# Exploring a minibinder's interface with a Methanobrevibacter DUF4268 protein

The target is a DUF4268 domain-containing protein from Methanobrevibacter, possibly represented here by a single domain.

Target sequence: MASEKTVKRLQYEYWRKLNVVLIDDYPDFKPKMVKGNAYYLPLGNKFARISMSVNSIKKIQECKIIISHKQGLYNYLEQNKEQIENMVGIKLNWECKSDGNSYIGLFKYFDIVDEENWDDAIKWHLDIASMLFTEFSIWISMY

Starting minibinder, 89 residues: MSELDKAIDDLFDYLESKNSKRAVKLAISFAIAFAPVANSESAKYVNEKLKKMVASSENAKPSSGKEFRNGGKFEKKLQKIQKLAKKEK

Predicted complex (target, then binder):
Amino acid sequence: MASEKTVKRLQYEYWRKLNVVLIDDYPDFKPKMVKGNAYYLPLGNKFARISMSVNSIKKIQECKIIISHKQGLYNYLEQNKEQIENMVGIKLNWECKSDGNSYIGLFKYFDIVDEENWDDAIKWHLDIASMLFTEFSIWISMY
Amino acid sequence: MSELDKAIDDLFDYLESKNSKRAVKLAISFAIAFAPVANSESAKYVNEKLKKMVASSENAKPSSGKEFRNGGKFEKKLQKIQKLAKKEK
Repeated sequence: MASEKTVKRLQYEYWRKLNVVLIDDYPDFKPKMVKGNAYYLPLGNKFARISMSVNSIKKIQECKIIISHKQGLYNYLEQNKEQIENMVGIKLNWECKSDGNSYIGLFKYFDIVDEENWDDAIKWHLDIASMLFTEFSIWISMY
Repeated sequence: MSELDKAIDDLFDYLESKNSKRAVKLAISFAIAFAPVANSESAKYVNEKLKKMVASSENAKPSSGKEFRNGGKFEKKLQKIQKLAKKEK
């Protein structure tokens, strides 16, 4: 099992490598230094953002919209869930938690210590982030 | 031609420039999301633009995954439509 210090180093290196791809493939997104387990992207609304994350304990990567303290926005999006999923072509995970945060997104298996898989994991993170950004920007703008 | 109609044209020109099936799907999502917040004339205008885009998209390319690398332009066009639609409603 990887130590906490080793995981933090791998996370930092993972986001650095993701930034290289982001500069090449998404020139409008400004890269930033990330030291933690999550890389956040703006979504055009102060209550919503995209999170790309890794969890070394659960061995998953995740890409999701986080809606903070705006249940009306989550309810609006959830009411249109079937149309949204039809357009993106995949079933999403929709969670409304009692702490006032809500989450819409995807996760899959990823072990950060397996560095041979990083290129695919980075592509997945950015592909899902782009899909969420484009589709949800439409709905959030019309809210 | 209203400012809202011009903003709608700008969005559809942007999406059409992608020549991709993903851009057509985003236009459909926009039309559906826009209808409840638009006046009836603007909703009709969007539906007419959408019909033309769908008809002309017969040979649209499958998504390459990179059509929306300039995502900030897309977001800005949506925000302009939202602002103008609120003024007219």

The target site is mostly helical. It combines nonpolar side chains, including Met87, Ile138, Trp139 and Met142, with polar ones such as Ser130, Thr134 and Glu135, and an acidic stretch from Asp24 to Asp28. The binder meets it with helix 2, helix 4 and the loop preceding helix 4.

All structures and binding effects described here are computed rather than measured. Each round makes its replacements in the current lead, the best design so far, and is judged against it.

## Round 1: Phe30Tyr/Leu78Asn

Is the interaction with the target likely to be reinforced by Phe30Tyr/Leu78Asn?

Result: No, it is predicted to be greatly undermined. In binder helix 2, Tyr30 keeps phenylalanine's contact with target Met142. In helix 4, Asn78 trades leucine's packing against target Ser137 and Ile138 for a hydrogen bond to Ser141, and the binder shifts. Added polarity may be costly at either position; this pair cannot separate them.

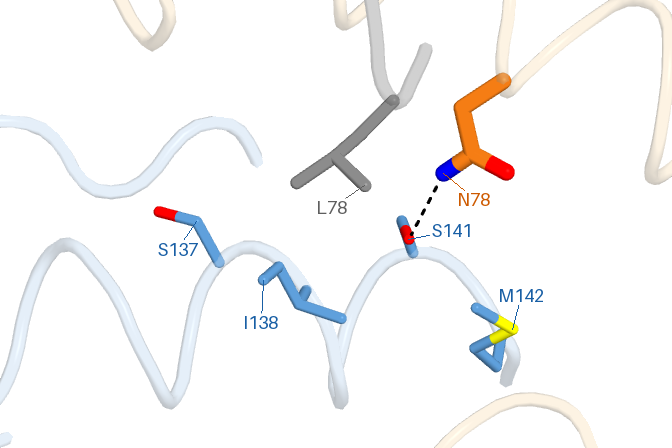
Leu78Asn, with the old side chain gray, the new one orange, and target Ser137, Ile138, Ser141 and Met142 blue. These views use one predicted model apiece and draw its polar contacts as dashes; the text follows the consensus of the predictions, so the two can differ.

## Round 2: Arg22Glu/Phe68Trp

Is complex formation favoured or disfavoured by Arg22Glu/Phe68Trp?

Result: Strongly disfavoured, by prediction. Binder Arg22, in helix 2, hydrogen-bonds to target Ser130 and Thr134, whereas Glu22 only grazes Thr134. In the binder loop, Trp68 leaves target Thr134 for a broad patch including Tyr26, Phe29 and Phe133. The charge reversal, the larger ring or both could be responsible.

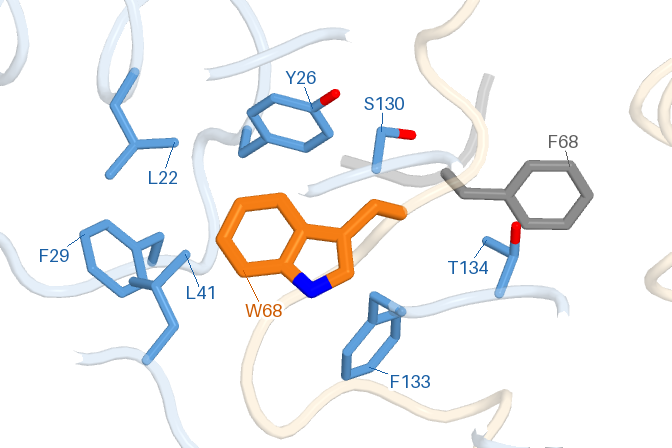
Phe68Trp near target Tyr26, Phe29, Phe133 and Thr134, with the old binder overlaid on the new pose.

## Round 3: Leu26Asp/Asn70His

Is the Leu26Asp/Asn70His variant worse at binding than the current lead?

Result: Yes, it is computed to be worse. Binder Leu26, in helix 2, rests against target Thr134 and Ile138. Aspartate retains the Ile138 contact but brings negative charge near target Glu135. Binder loop residue 70 goes from brushing target Asp28 to lying against Pro42 and Phe133. Charge repulsion is a plausible cause, though neither replacement is isolated.

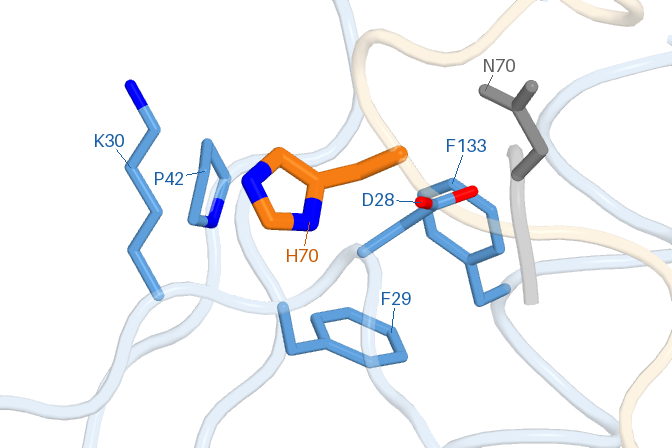
Asn70His near target Asp28, Pro42 and Phe133, with the old binder overlaid on the new pose.

## Round 4: Leu78Thr

Is Leu78Thr harmful or helpful?

Result: Harmful, according to the prediction. Where binder Leu78 sits against target Ser137 and Ile138, threonine only skims Ser137, Ser141 and Met142. The shorter, more polar side chain seems unable to cover Ile138.

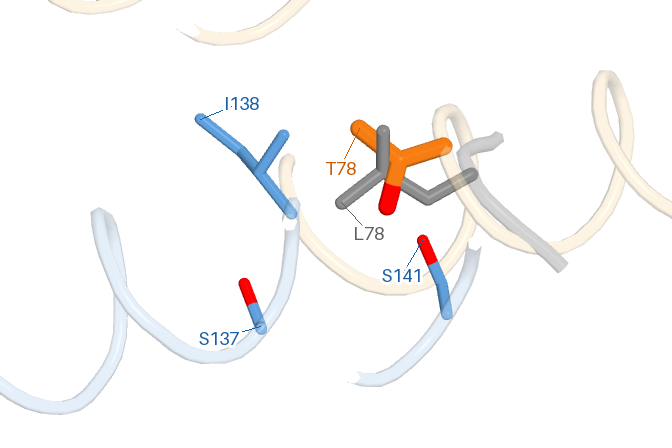
Leu78Thr beside target Ser137, Ile138 and Ser141.

## Round 5: Leu26Ile

Is the Leu26Ile variant worth synthesizing if the goal is tighter binding?

Result: No, it is expected to bind worse. Binder Ile26 touches target Thr134 and Ile138 just as leucine does, and binder Val37 gains contact with target Met142. These contacts do not explain the decline; branching closer to the backbone may suit this helical position less well.

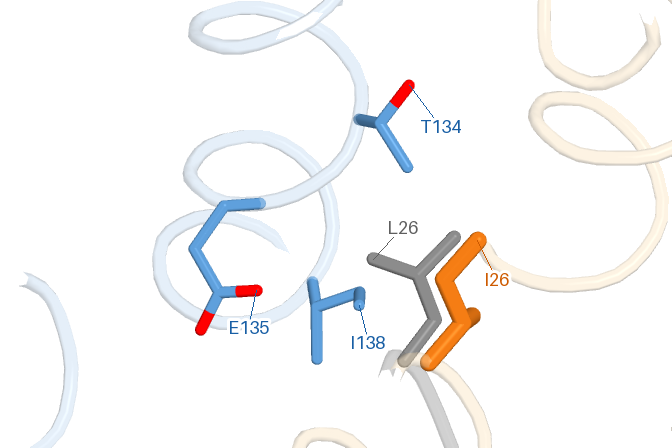
Leu26Ile beside target Thr134, Glu135 and Ile138.

## Round 6: Phe30Tyr/Phe74Gln

Could Phe30Tyr/Phe74Gln cost the binder some of its grip?

Result: Yes, the modelled grip loosens sharply. In the current lead, Phe30 meets target Met142, while Phe74 in helix 4 covers target Thr134 and Ile138. The variant cannot be placed reliably, so its contacts are unknown. Both replacements add polarity where nonpolar rings meet the target, which may explain the loss.

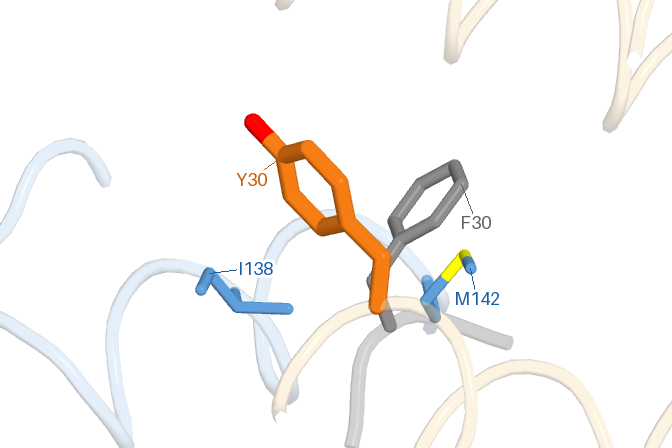
Phe30Tyr with target Ile138 and Met142.

## Round 7: Ala33Val

Is Ala33Val likely to reinforce the interaction?

Result: No, the prediction has it badly undermined. Binder Ala33, in helix 2, nestles against target Trp139 and Met142. Valine also reaches Ile138, but binder Phe30 loses target Met142, and binder Glu75 loses its hydrogen bond to the backbone of target Gly44. Extra bulk in a tight space probably disturbs the surrounding fit.

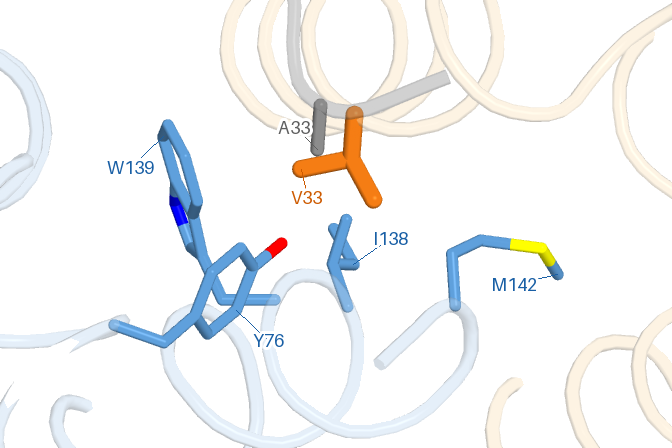
Ala33Val among target Tyr76, Ile138, Trp139 and Met142.

## Round 8: Lys66Tyr

Does Lys66Tyr favour or disfavour complex formation?

Result: Formation is predicted to be favoured, and this variant becomes the current lead. Binder loop residue 66 gives up a salt bridge with target Asp25. As tyrosine it lies against target Tyr26, Leu126 and Ser130, and forms backbone hydrogen bonds with Tyr26 and Ser130. Binder Glu67 adds a backbone hydrogen bond to target Tyr26, and binder Arg69 reaches target Phe133. Aromatic packing may seat the loop better than a salt bridge that competes with water.

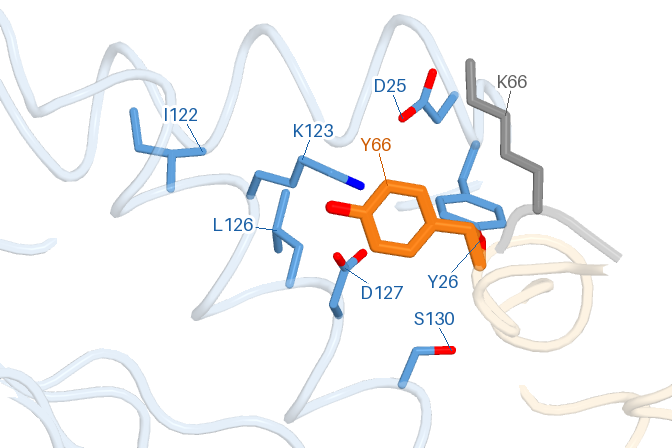
Lys66Tyr near target Asp25, Tyr26, Leu126 and Ser130.

## Round 9: Leu26Phe/Arg69His

Does the Leu26Phe/Arg69His variant bind worse than the current lead?

Result: Yes, its predicted binding is worse. Binder Phe26 keeps target Thr134 and Ile138 and adds Glu135. In the loop, His69 exchanges target Leu41 and Phe133 for Tyr26 and Phe29, while binder Tyr66 loses its backbone hydrogen bond to target Ser130. Either crowding by the new phenyl ring or loop rearrangement could contribute.

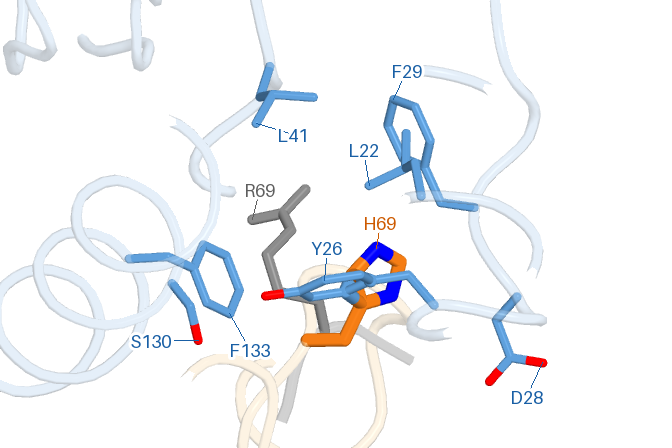
Arg69His near target Tyr26, Phe29, Leu41 and Phe133.

## Round 10: Phe30Tyr

Is Phe30Tyr on its own harmful or helpful?

Result: Very harmful, as modelled. Binder Phe30 contacts target Met142, but with tyrosine no dependable complex emerges. The only addition is a hydroxyl, which may be hard to accommodate in a nonpolar contact. This replacement could account for much of the loss in rounds 1 and 6, without clearing its partners there.

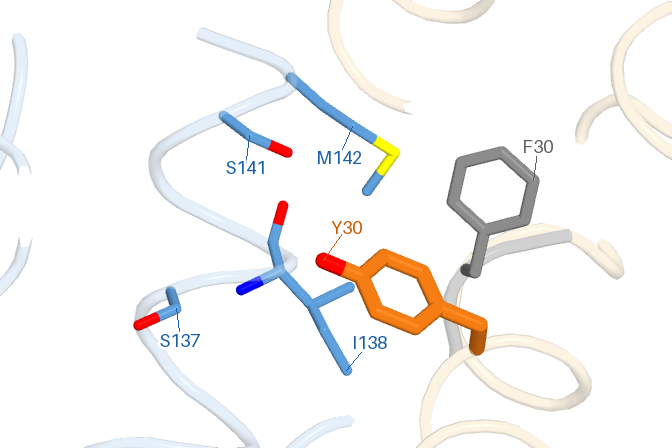
Phe30Tyr with target Ser137, Ile138, Ser141 and Met142.

## Round 11: Arg69Lys

For tighter binding, is the Arg69Lys variant worth making?

Result: No, it is predicted to bind worse. Binder Lys69 forms a salt bridge with target Asp28 but abandons arginine's contacts with Leu41 and Phe133. Hydrogen bonds from binder Tyr66 to target Ser130 and from binder Gln79 to target Gly44 also disappear. Positive charge alone seems insufficient; arginine's reach and flat end may matter.

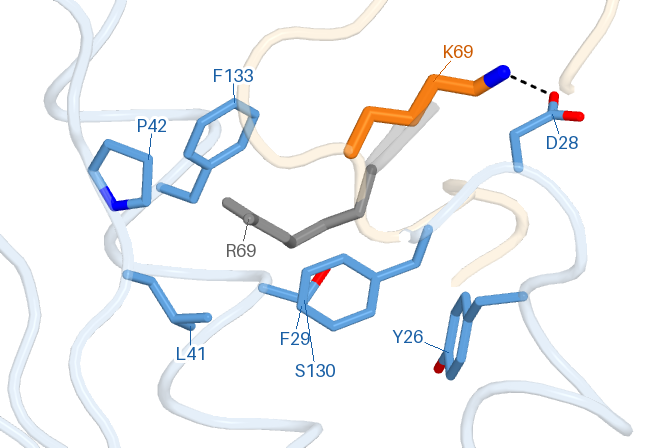
Arg69Lys near target Asp28, Leu41 and Phe133.

## Round 12: Leu26Ile/Gln79Asn

Could Leu26Ile/Gln79Asn cost the binder some of its hold on the target?

Result: Yes, the computed hold loosens greatly. Binder Ile26 retains target Thr134 and Ile138. In helix 4, the shorter Asn79 loses glutamine's hydrogen bond to the backbone of target Gly44 and merely brushes Ser141. Binder Tyr66 also loses its backbone hydrogen bonds and its contact with target Leu126. The drop exceeds that of Leu26Ile alone, suggesting a cost from Gln79Asn, although round 5 uses an earlier lead.

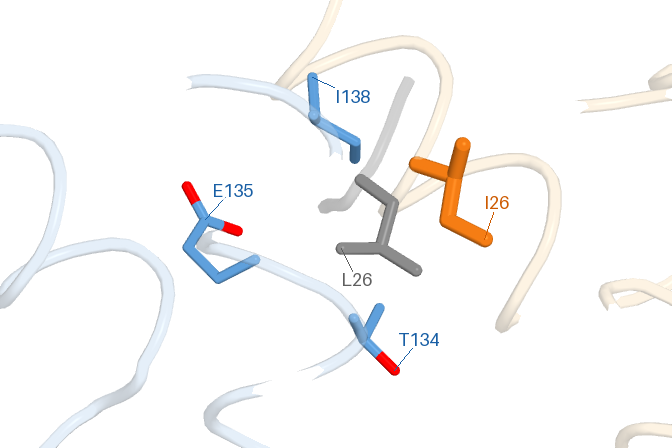
Leu26Ile with target Thr134, Glu135 and Ile138.

## Round 13: Arg22Met/Phe30Met

Is the interaction likely to be reinforced by Arg22Met/Phe30Met?

Result: No, it is expected to be severely undermined. The binder loses the arginine that hydrogen-bonds to target Thr134 and the ring that meets target Met142. Its placement becomes too uncertain to assign new contacts. Flexible methionine may be a poor substitute for a rigid ring, but the two effects cannot be separated.

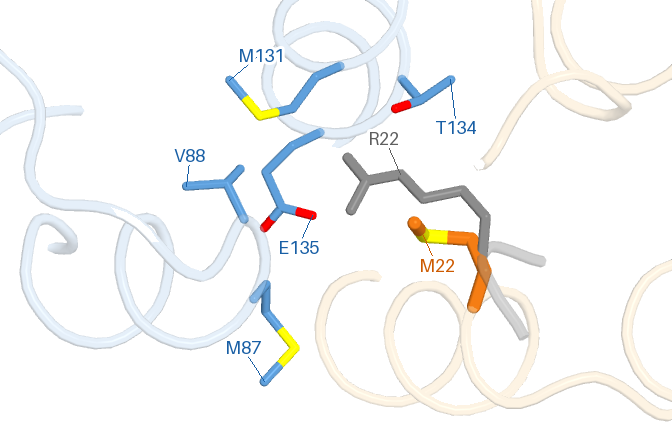
Arg22Met with target Met87, Met131, Thr134 and Glu135.

## Round 14: Glu67Asp

Is complex formation favoured or disfavoured by Glu67Asp?

Result: Neither; predicted formation is about the same, and the current lead stays. Binder loop residue Glu67 has a backbone hydrogen bond to target Tyr26, whereas Asp67 makes no lasting contact. Target Ser130 loses its bond with binder Tyr66 but gains one with binder Arg22, so these changes may roughly balance.

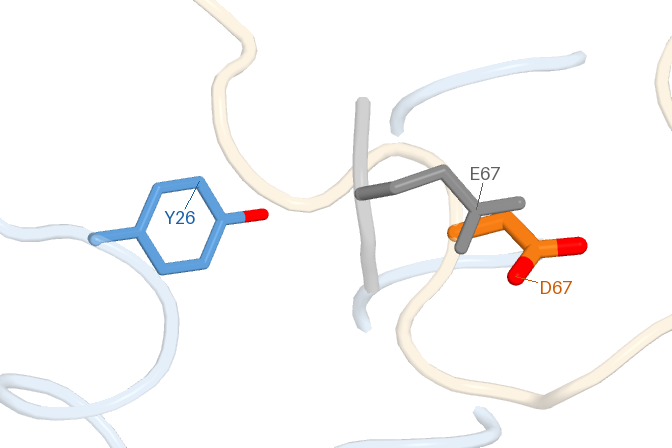
Glu67Asp beside target Tyr26.

## Round 15: Gly72Val/Gln82Ala

Is the Gly72Val/Gln82Ala variant worse at binding than the current lead?

Result: No, it is predicted to be better, and both replacements are carried forward. In binder helix 4, Gly72 has no persistent contact, but Val72 fits against target Asp28 and Phe29 and makes a backbone hydrogen bond to Asp28. Further along, Ala82 keeps target Met142 while releasing Ser141.

The binder loop also adjusts: Arg69 engages target Asp24 and Pro27, while binder Tyr66 loses its backbone hydrogen bonds. Valine's added surface and alanine's preference for helices could both help, and neither is tested alone.

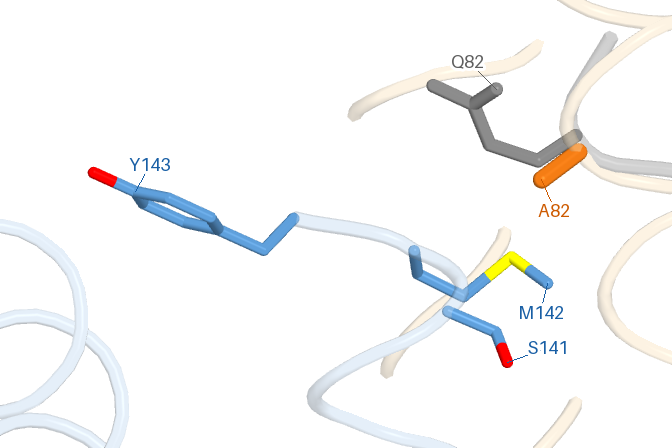
Gln82Ala beside target Ser141, Met142 and Tyr143.

## Round 16: Leu78Ser

Does Leu78Ser harm or help?

Result: It is predicted to do great harm. Binder Ser78 loses leucine's contacts with target Ser137 and Ile138 and finds no stable substitute. The binder shifts, separating its Lys25 from target Met87 and its Leu26 from target Ile138. Together with the threonine and asparagine variants, this suggests that position 78 needs a sizeable nonpolar side chain.

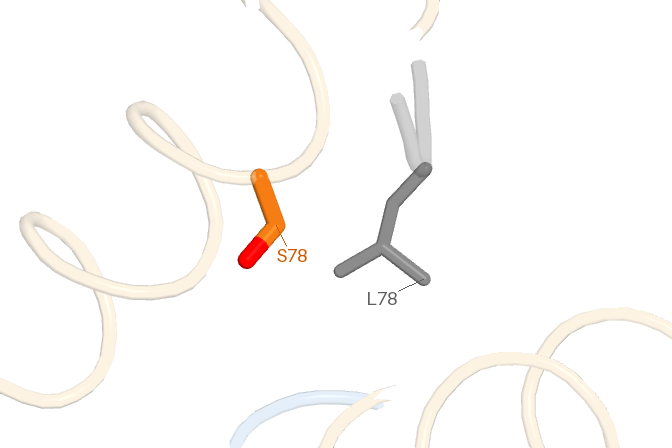
Leu78Ser, with the old binder overlaid on the new pose and no target residue near enough to draw.

## Round 17: Arg22Gln

Is the Arg22Gln variant worth synthesizing for tighter binding?

Result: Probably not; computed binding looks about unchanged, so the current lead stays. Binder Arg22 hydrogen-bonds to target Thr134 and the backbone of Met131, while Gln22 has no consistent partner. Binder Tyr66 picks up contacts with target Met87, Val88 and Met131, possibly compensating.

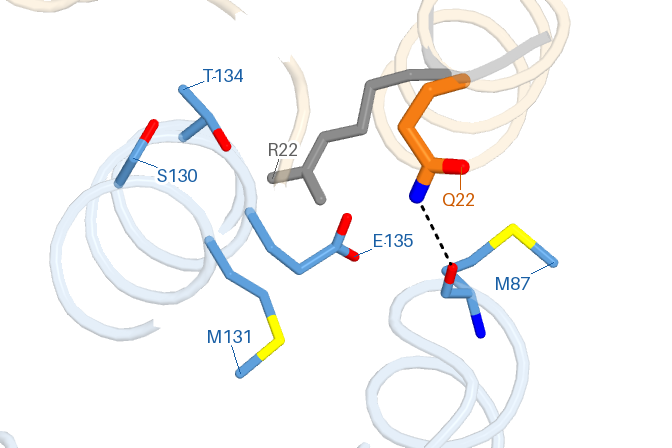
Arg22Gln near target Met87, Met131 and Thr134.

## The best design

The best design carries Lys66Tyr/Gly72Val/Gln82Ala. It is predicted to bind far better than the starting design, with a confidently modelled interface.

Final sequence: MSELDKAIDDLFDYLESKNSKRAVKLAISFAIAFAPVANSESAKYVNEKLKKMVASSENAKPSSGYEFRNGVKFEKKLQKIAKLAKKEK

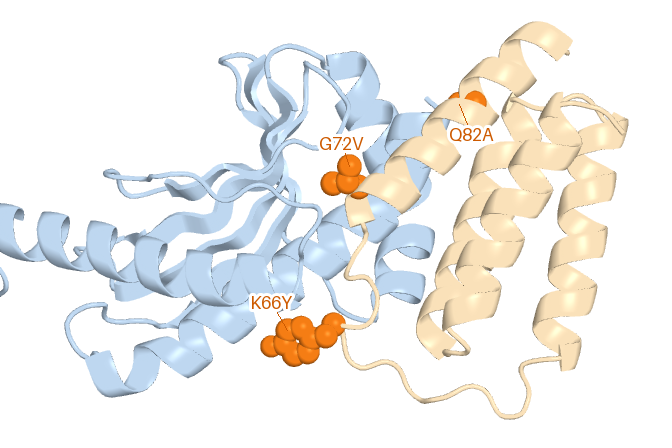
The whole final complex, with the target pale blue, the binder pale orange and the Lys66Tyr/Gly72Val/Gln82Ala side chains as orange spheres.

## What this target wants from a binder

The predictions favour closely fitted nonpolar side chains over target Thr134, Ile138, Trp139 and Met142. On the binder, that means leucine at 26, phenylalanine at 30, a small alanine at 33 and leucine at 78. Binder Phe74 covers the same surface, although its importance is not tested separately.

Around this core, they favour tyrosine at binder position 66, arginine over lysine at 69, and valine at 72 together with alanine at 82. Glutamine at 79, which reaches the backbone of target Gly44, appears worth keeping. Binder position 22 tolerates glutamine and 67 tolerates aspartate, with no predicted gain.

The predictions argue against a hydroxyl on the ring at binder position 30, extra bulk at 33, short polar residues at 78, and isoleucine or, less certainly, negative charge at 26. New contacts and conservative replacements do not ensure better predicted binding, which seems to depend first on preserving the fit of the nonpolar core.